# Substitutions in a minibinder against RidA

The target is the enamine deaminase RidA from the Terrabacteria group.

Target sequence: MNQNIKLLRNSNLADVSYAYASEIAEGSKIYHLAGACPLDRDGKVPENLSIGEQATLCVENIQSVLAQIGATLKDIAYTRVLVATQDRDDLVEAWHAYEAFMGEHDAPSTLHGVTVLGYPNQKVEIEVVVAIK

Starting binder: NEDEQRRTRIRILRALLRYLIATLAKYIRRLRRVRKNGKGDDDDEDAKRRAARLRRIIRELRQFIRKVARRIRQLIRQ

Predicted starting complex, target first:
Amino acid sequence: MNQNIKLLRNSNLADVSYAYASEIAEGSKIYHLAGACPLDRDGKVPENLSIGEQATLCVENIQSVLAQIGATLKDIAYTRVLVATQDRDDLVEAWHAYEAFMGEHDAPSTLHGVTVLGYPNQKVEIEVVVAIK
Amino acid sequence: NEDEQRRTRIRILRALLRYLIATLAKYIRRLRRVRKNGKGDDDDEDAKRRAARLRRIIRELRQFIRKVARRIRQLIRQ
């Protein structure tokens, strides 16, 4: 099913929930998606959303782009999760919200706390690289 | 507009909750697999480390699921 992306584990490294690398098959189309922001249809980040709610909106906005190009979340080769926070509990919440959508596709990822993100009210941004045949 | 925003938040949280429950089930299955494989004659310490990590994740997911469920109930009561 996911023949264009091979997830690579490494038994010499710590056992983590994500793959340490992804191999993109030769001849794949590669899409660098714009960082997904938790925007509604009016282009605003709704007020009072939790970290998990913002992460969920980010992933749903990614899914809309994936559907447009005939891809699914299983075609994600790499993810960066950015959270405007100094609290590791917020990072954990964003990570679990994002990961929940990925199912068994444990793409290599990074998780960063940052000082501020670009839209008013924005606390989460998710950036992905996608590869399809 | 306020009712639309509340309905939207409820939809978002219900989607998140559904995925979190599926993810919890995934990690419970992985924990069972680690415990079965760790009963062999291999190094018990690697199995212990993997099981401990999976238990932490499961605990975090259960806490998050409860928080999300509470938030949904609160929004429905408004």

All structures and binding outcomes here are computed predictions, not measurements.

## R11→K/I12→L

Is predicted binding tighter or looser after R11→K/I12→L?

Result: Much looser. Binder R11 forms a salt bridge with target E60 that the shorter lysine loses. Binder I12 rests against target E53, T56 and L57, while leucine keeps only L57. Either loss could matter. The starting design remains the template, the best so far and the base for each variant.

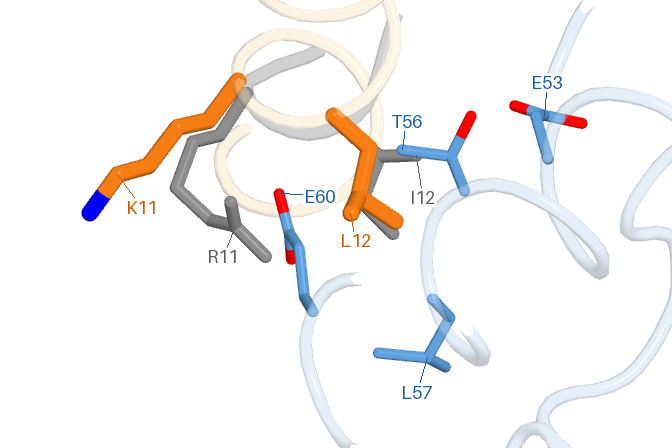
R11→K/I12→L, with old side chains gray, new ones orange, and target E53, T56, L57 and E60 blue. Only one of the repeated predictions is pictured each time, with dashes for its possible hydrogen bonds; some don't hold up in repeat predictions, and the text doesn't count them.

## L13→M/E60→P

How does L13→M/E60→P compare with the template in predicted affinity?

Result: It falls far short. In the template, binder L13 meets target E53, and binder E60 hydrogen-bonds to target H96. The variant cannot be placed reliably, perhaps because proline disrupts the binder's second helix.

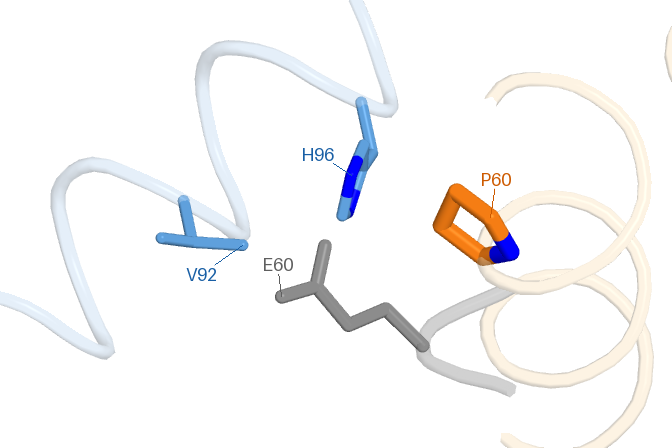
E60→P beside target V92 and H96.

## L16→Y/I57→F

For modelled binding, is L16→Y/I57→F an improvement or a regression?

Result: A large regression. Binder L16 fits against the target's small G52 and A97, while binder I57 grazes target H96. Aromatic rings may crowd these sites, though the variant's placement is uncertain.

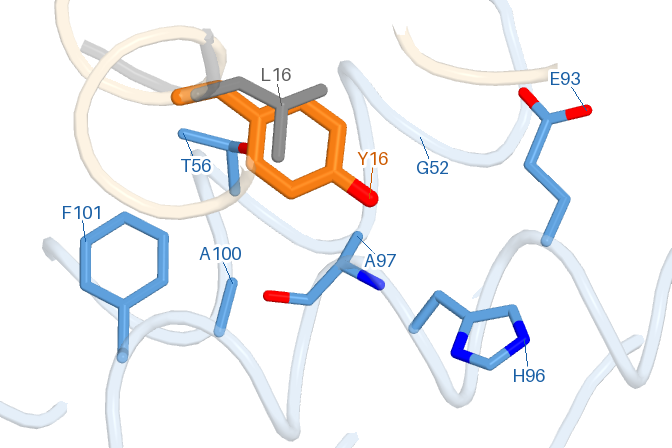
L16→Y laid onto the template's pose, near target G52, T56 and A97.

## L16→S/F64→W

How does predicted affinity change with L16→S/F64→W?

Result: It falls sharply, and no dependable binding mode emerges. Serine removes most of binder L16's nonpolar surface, and tryptophan may be too bulky where binder F64 lies against target E93, H96 and A97.

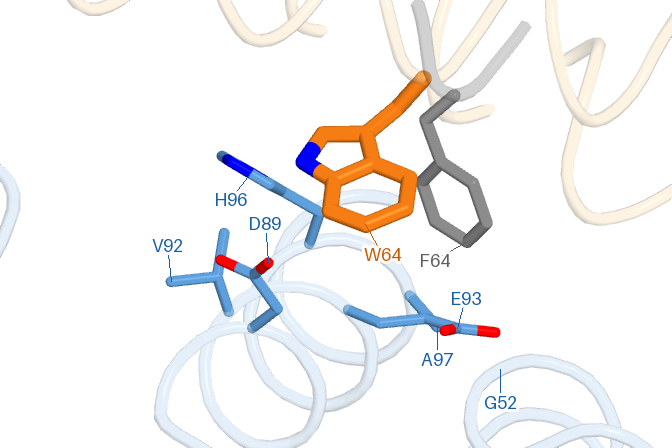
F64→W beside target E93, H96 and A97.

## I12→N/L16→S

Is I12→N/L16→S a predicted upgrade?

Result: No, a major downgrade, with no convincing complex. Binder I12 and L16 cover target G52, E53, T56, L57 and A97. Polar replacements probably suit this patch poorly, since burying them sacrifices hydrogen bonds to water.

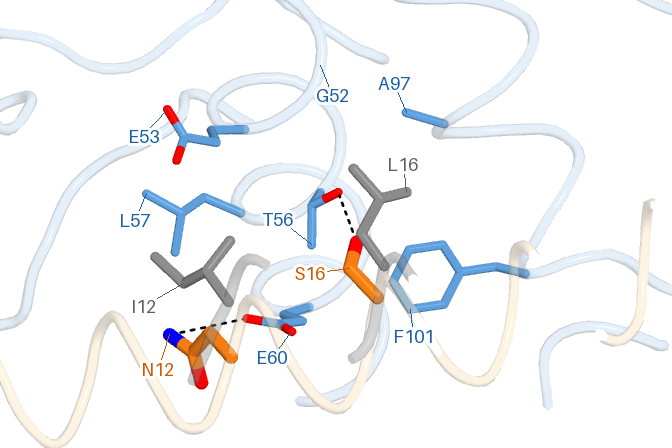
I12→N/L16→S beside target G52, E53, T56, L57 and A97.

## T8→E/A15→V

Should we expect tighter or looser binding after T8→E/A15→V?

Result: Tighter, by prediction, and this variant becomes the template. Binder A15 only brushes target E60, whereas valine reaches target F101. Binder position 8 has no lasting contact either way, so added hydrophobic packing is the likelier cause, though it is not tested alone. The gain comes despite binder K26 losing its salt bridge to target D106.

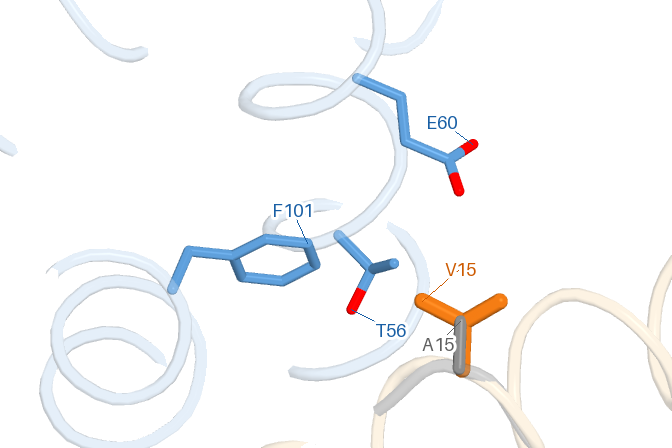
A15→V beside target T56, E60 and F101.

## L16→N/K67→R

How does the computed affinity of L16→N/K67→R compare with the template's?

Result: It falls well short. Asparagine only skims target G52, T56 and A97, and arginine loses binder K67's salt bridge to target E93. Binder E60 and F64 also lose packing against target H96 and A97, respectively, suggesting a wider loosening.

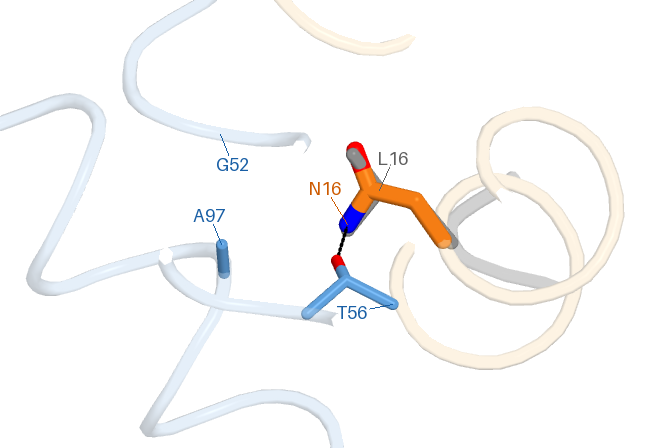
L16→N beside target G52, T56 and A97.

## L13→G/L20→A

Does L13→G/L20→A improve or set back predicted binding?

Result: It is a large setback. Glycine gives up binder L13's contact with target E53 and may destabilize the helix. Alanine loses binder L20's contact with target H96. Binder R9 also loses its bonds to target N48 and E53.

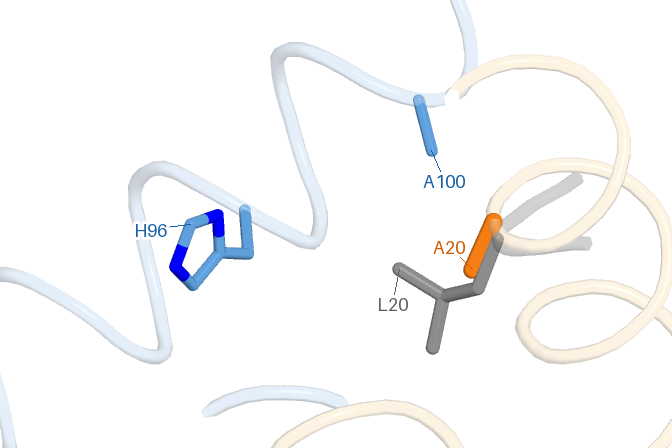
L20→A beside target H96 and A100.

## T23→N/D46→R

What happens to predicted affinity with T23→N/D46→R?

Result: It rises, and both substitutions join the template. Asparagine keeps threonine's packing against target A100 and adds a hydrogen bond to target E99. Binder D46 has no stable partner, but the longer arginine hydrogen-bonds to the backbone of target S11. Binder R53 also gains a bond to target S17. Either substitution could be responsible.

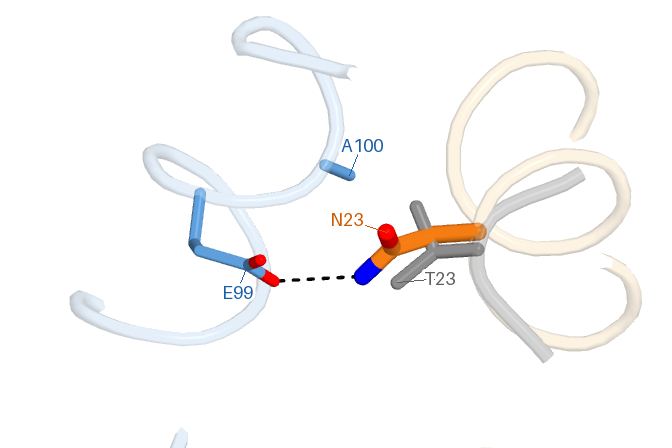
T23→N beside target E99 and A100.

## L20→F/R53→K

Is L20→F/R53→K an upgrade in modelled binding?

Result: No, a downgrade. Phenylalanine turns glancing contact into packing against target H96, A97 and A100, but binder F64 loses target A97. Of binder R53's contacts with target D15, V16 and S17, lysine retains only the hydrogen bond to D15's backbone. The effects cannot be separated here.

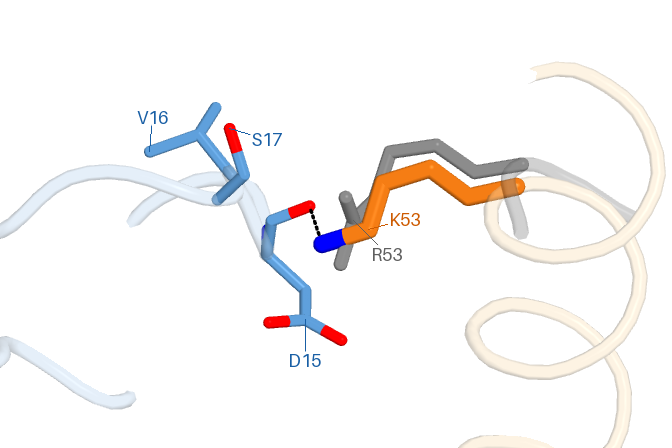
R53→K beside target D15, V16 and S17.

## R50→Q/R59→G

Does R50→Q/R59→G tighten or loosen predicted binding?

Result: Neither, really, so the template stays. Glutamine loses binder R50's salt bridge to target D15 but still leans against it, suggesting the charge is dispensable. Binder position 59 makes no persistent contact before or after.

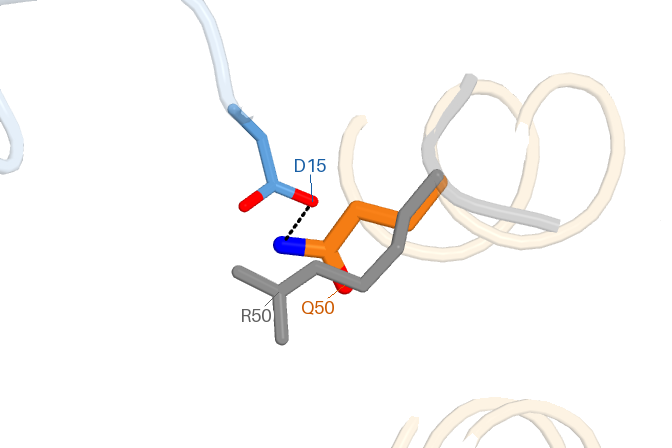
R50→Q beside target D15.

## E2→A/R71→M

How does E2→A/R71→M compare with the template in expected affinity?

Result: It matches closely and is not kept. Binder position 2 stays unengaged, and position 71 only grazes target S50 and E53 with either side chain.

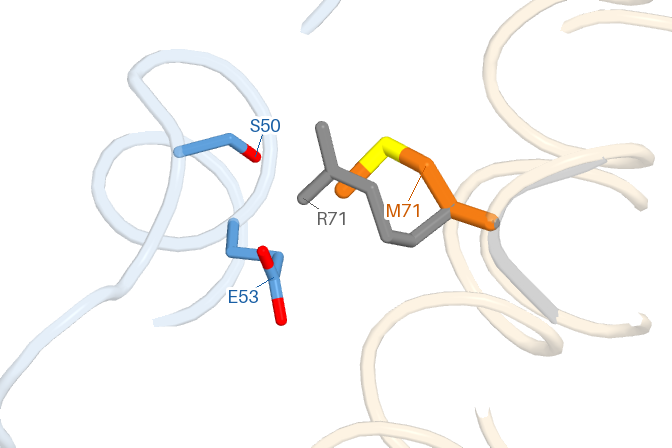
R71→M beside target S50 and E53.

## Y19→K/R71→L

Is Y19→K/R71→L a predicted improvement or regression?

Result: Neither; it performs on par, and the template stands. Like binder Y19, lysine lies against target A100 and F101, presumably using its hydrocarbon stem. Binder position 71 remains peripheral.

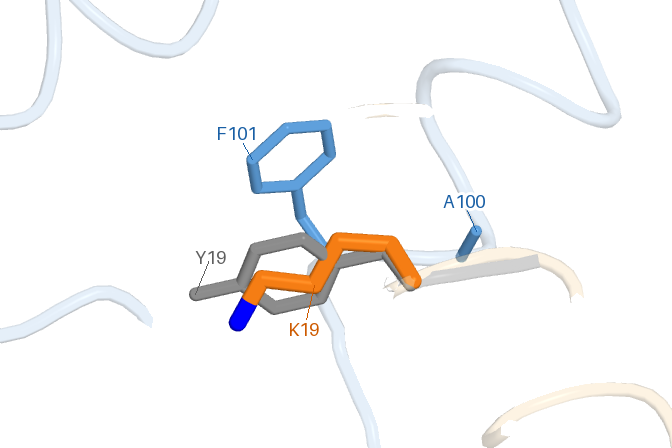
Y19→K beside target A100 and F101.

## Y19→A/R50→Q

How does predicted affinity respond to Y19→A/R50→Q?

Result: It holds steady, leaving the template unchanged. Even alanine reaches target A100 and F101, so binder Y19's ring appears unnecessary, although new contacts, such as binder L20 with target A100, may compensate. Glutamine again forfeits the salt bridge to target D15.

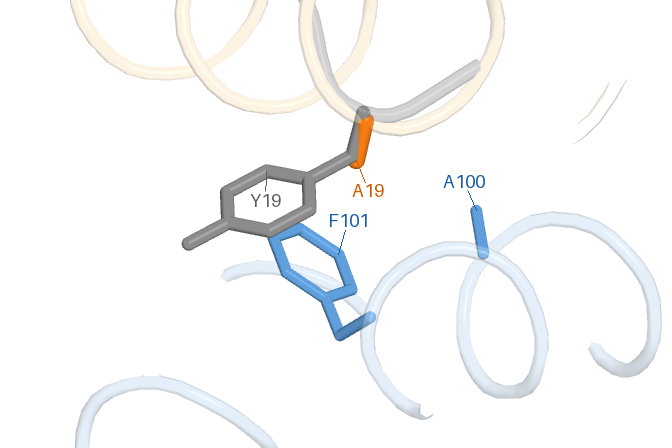
Y19→A beside target A100 and F101.

## V15→T/R53→V

Is V15→T/R53→V a computed upgrade?

Result: No, more of a sidegrade, and it is not adopted. Threonine, shaped like valine, preserves contact with target F101. Binder V53 loses nearly all of arginine's hold on target D15, V16 and S17. That hold therefore looks dispensable, which casts suspicion on the phenylalanine in L20→F/R53→K.

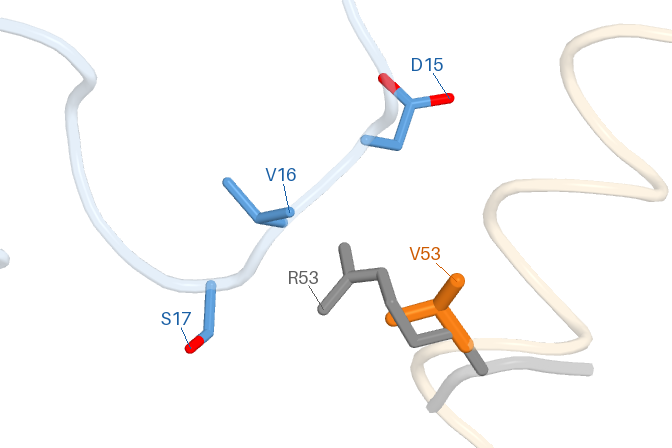
R53→V beside target D15, V16 and S17.

## R46→K/E60→Y

Is modelled binding tighter or looser after R46→K/E60→Y?

Result: Neither, so the template is retained. Lysine loses the hydrogen bond to target S11. Tyrosine drops the hydrogen bond to target H96 but still packs there and adds target V92. The new packing may offset the losses, or those bonds may contribute little.

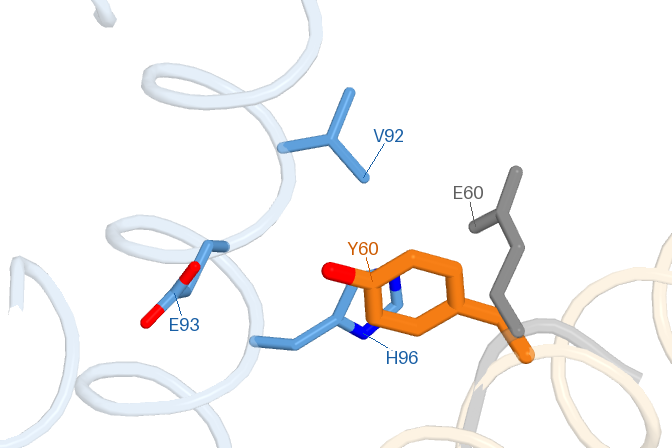
E60→Y beside target V92, E93 and H96.

## T8→E/A15→V/T23→N/D46→R

The best design carries these four substitutions and is predicted to bind far better than the start.

Final binder: NEDEQRRERIRILRVLLRYLIANLAKYIRRLRRVRKNGKGDDDDERAKRRAARLRRIIRELRQFIRKVARRIRQLIRQ

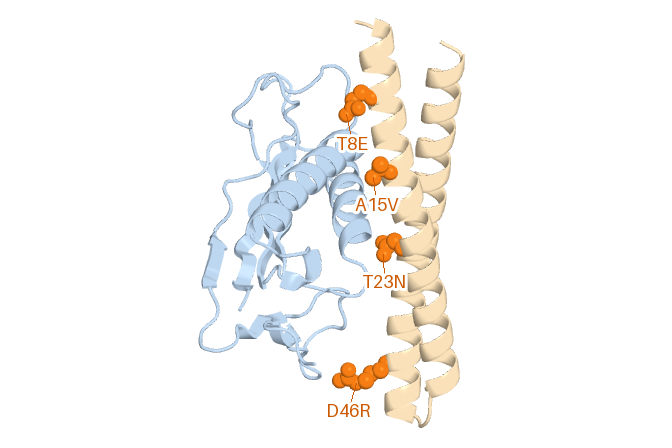
The final complex, with the target pale blue, the binder pale orange and substituted side chains as orange spheres.

## What RidA wants from a binder

The predictions favor a closely fitted hydrophobic core, although paired substitutions make each position's role an inference. Binder I12 and L16 appear central, setting medium-sized aliphatic side chains against target G52, T56, L57 and A97, supported by binder L13, L20 and F64. A β-branched residue at binder position 15 suits target F101, and asparagine at binder position 23 offers target E99 a hydrogen bond.

Around this core, the favored designs pair binder R9, R11 and K67 with target E53, E60 and E93. Binder positions 19, 46, 50, 53 and 71 seem more tolerant, and position 60 accepts tyrosine. On the binder, the predictions argue against polar residues at 12 and 16, bulkier rings at 16, 20, 57 and 64, and helix breakers at 13 and 60. Even conservative changes deserve caution at 11, 12 and 67.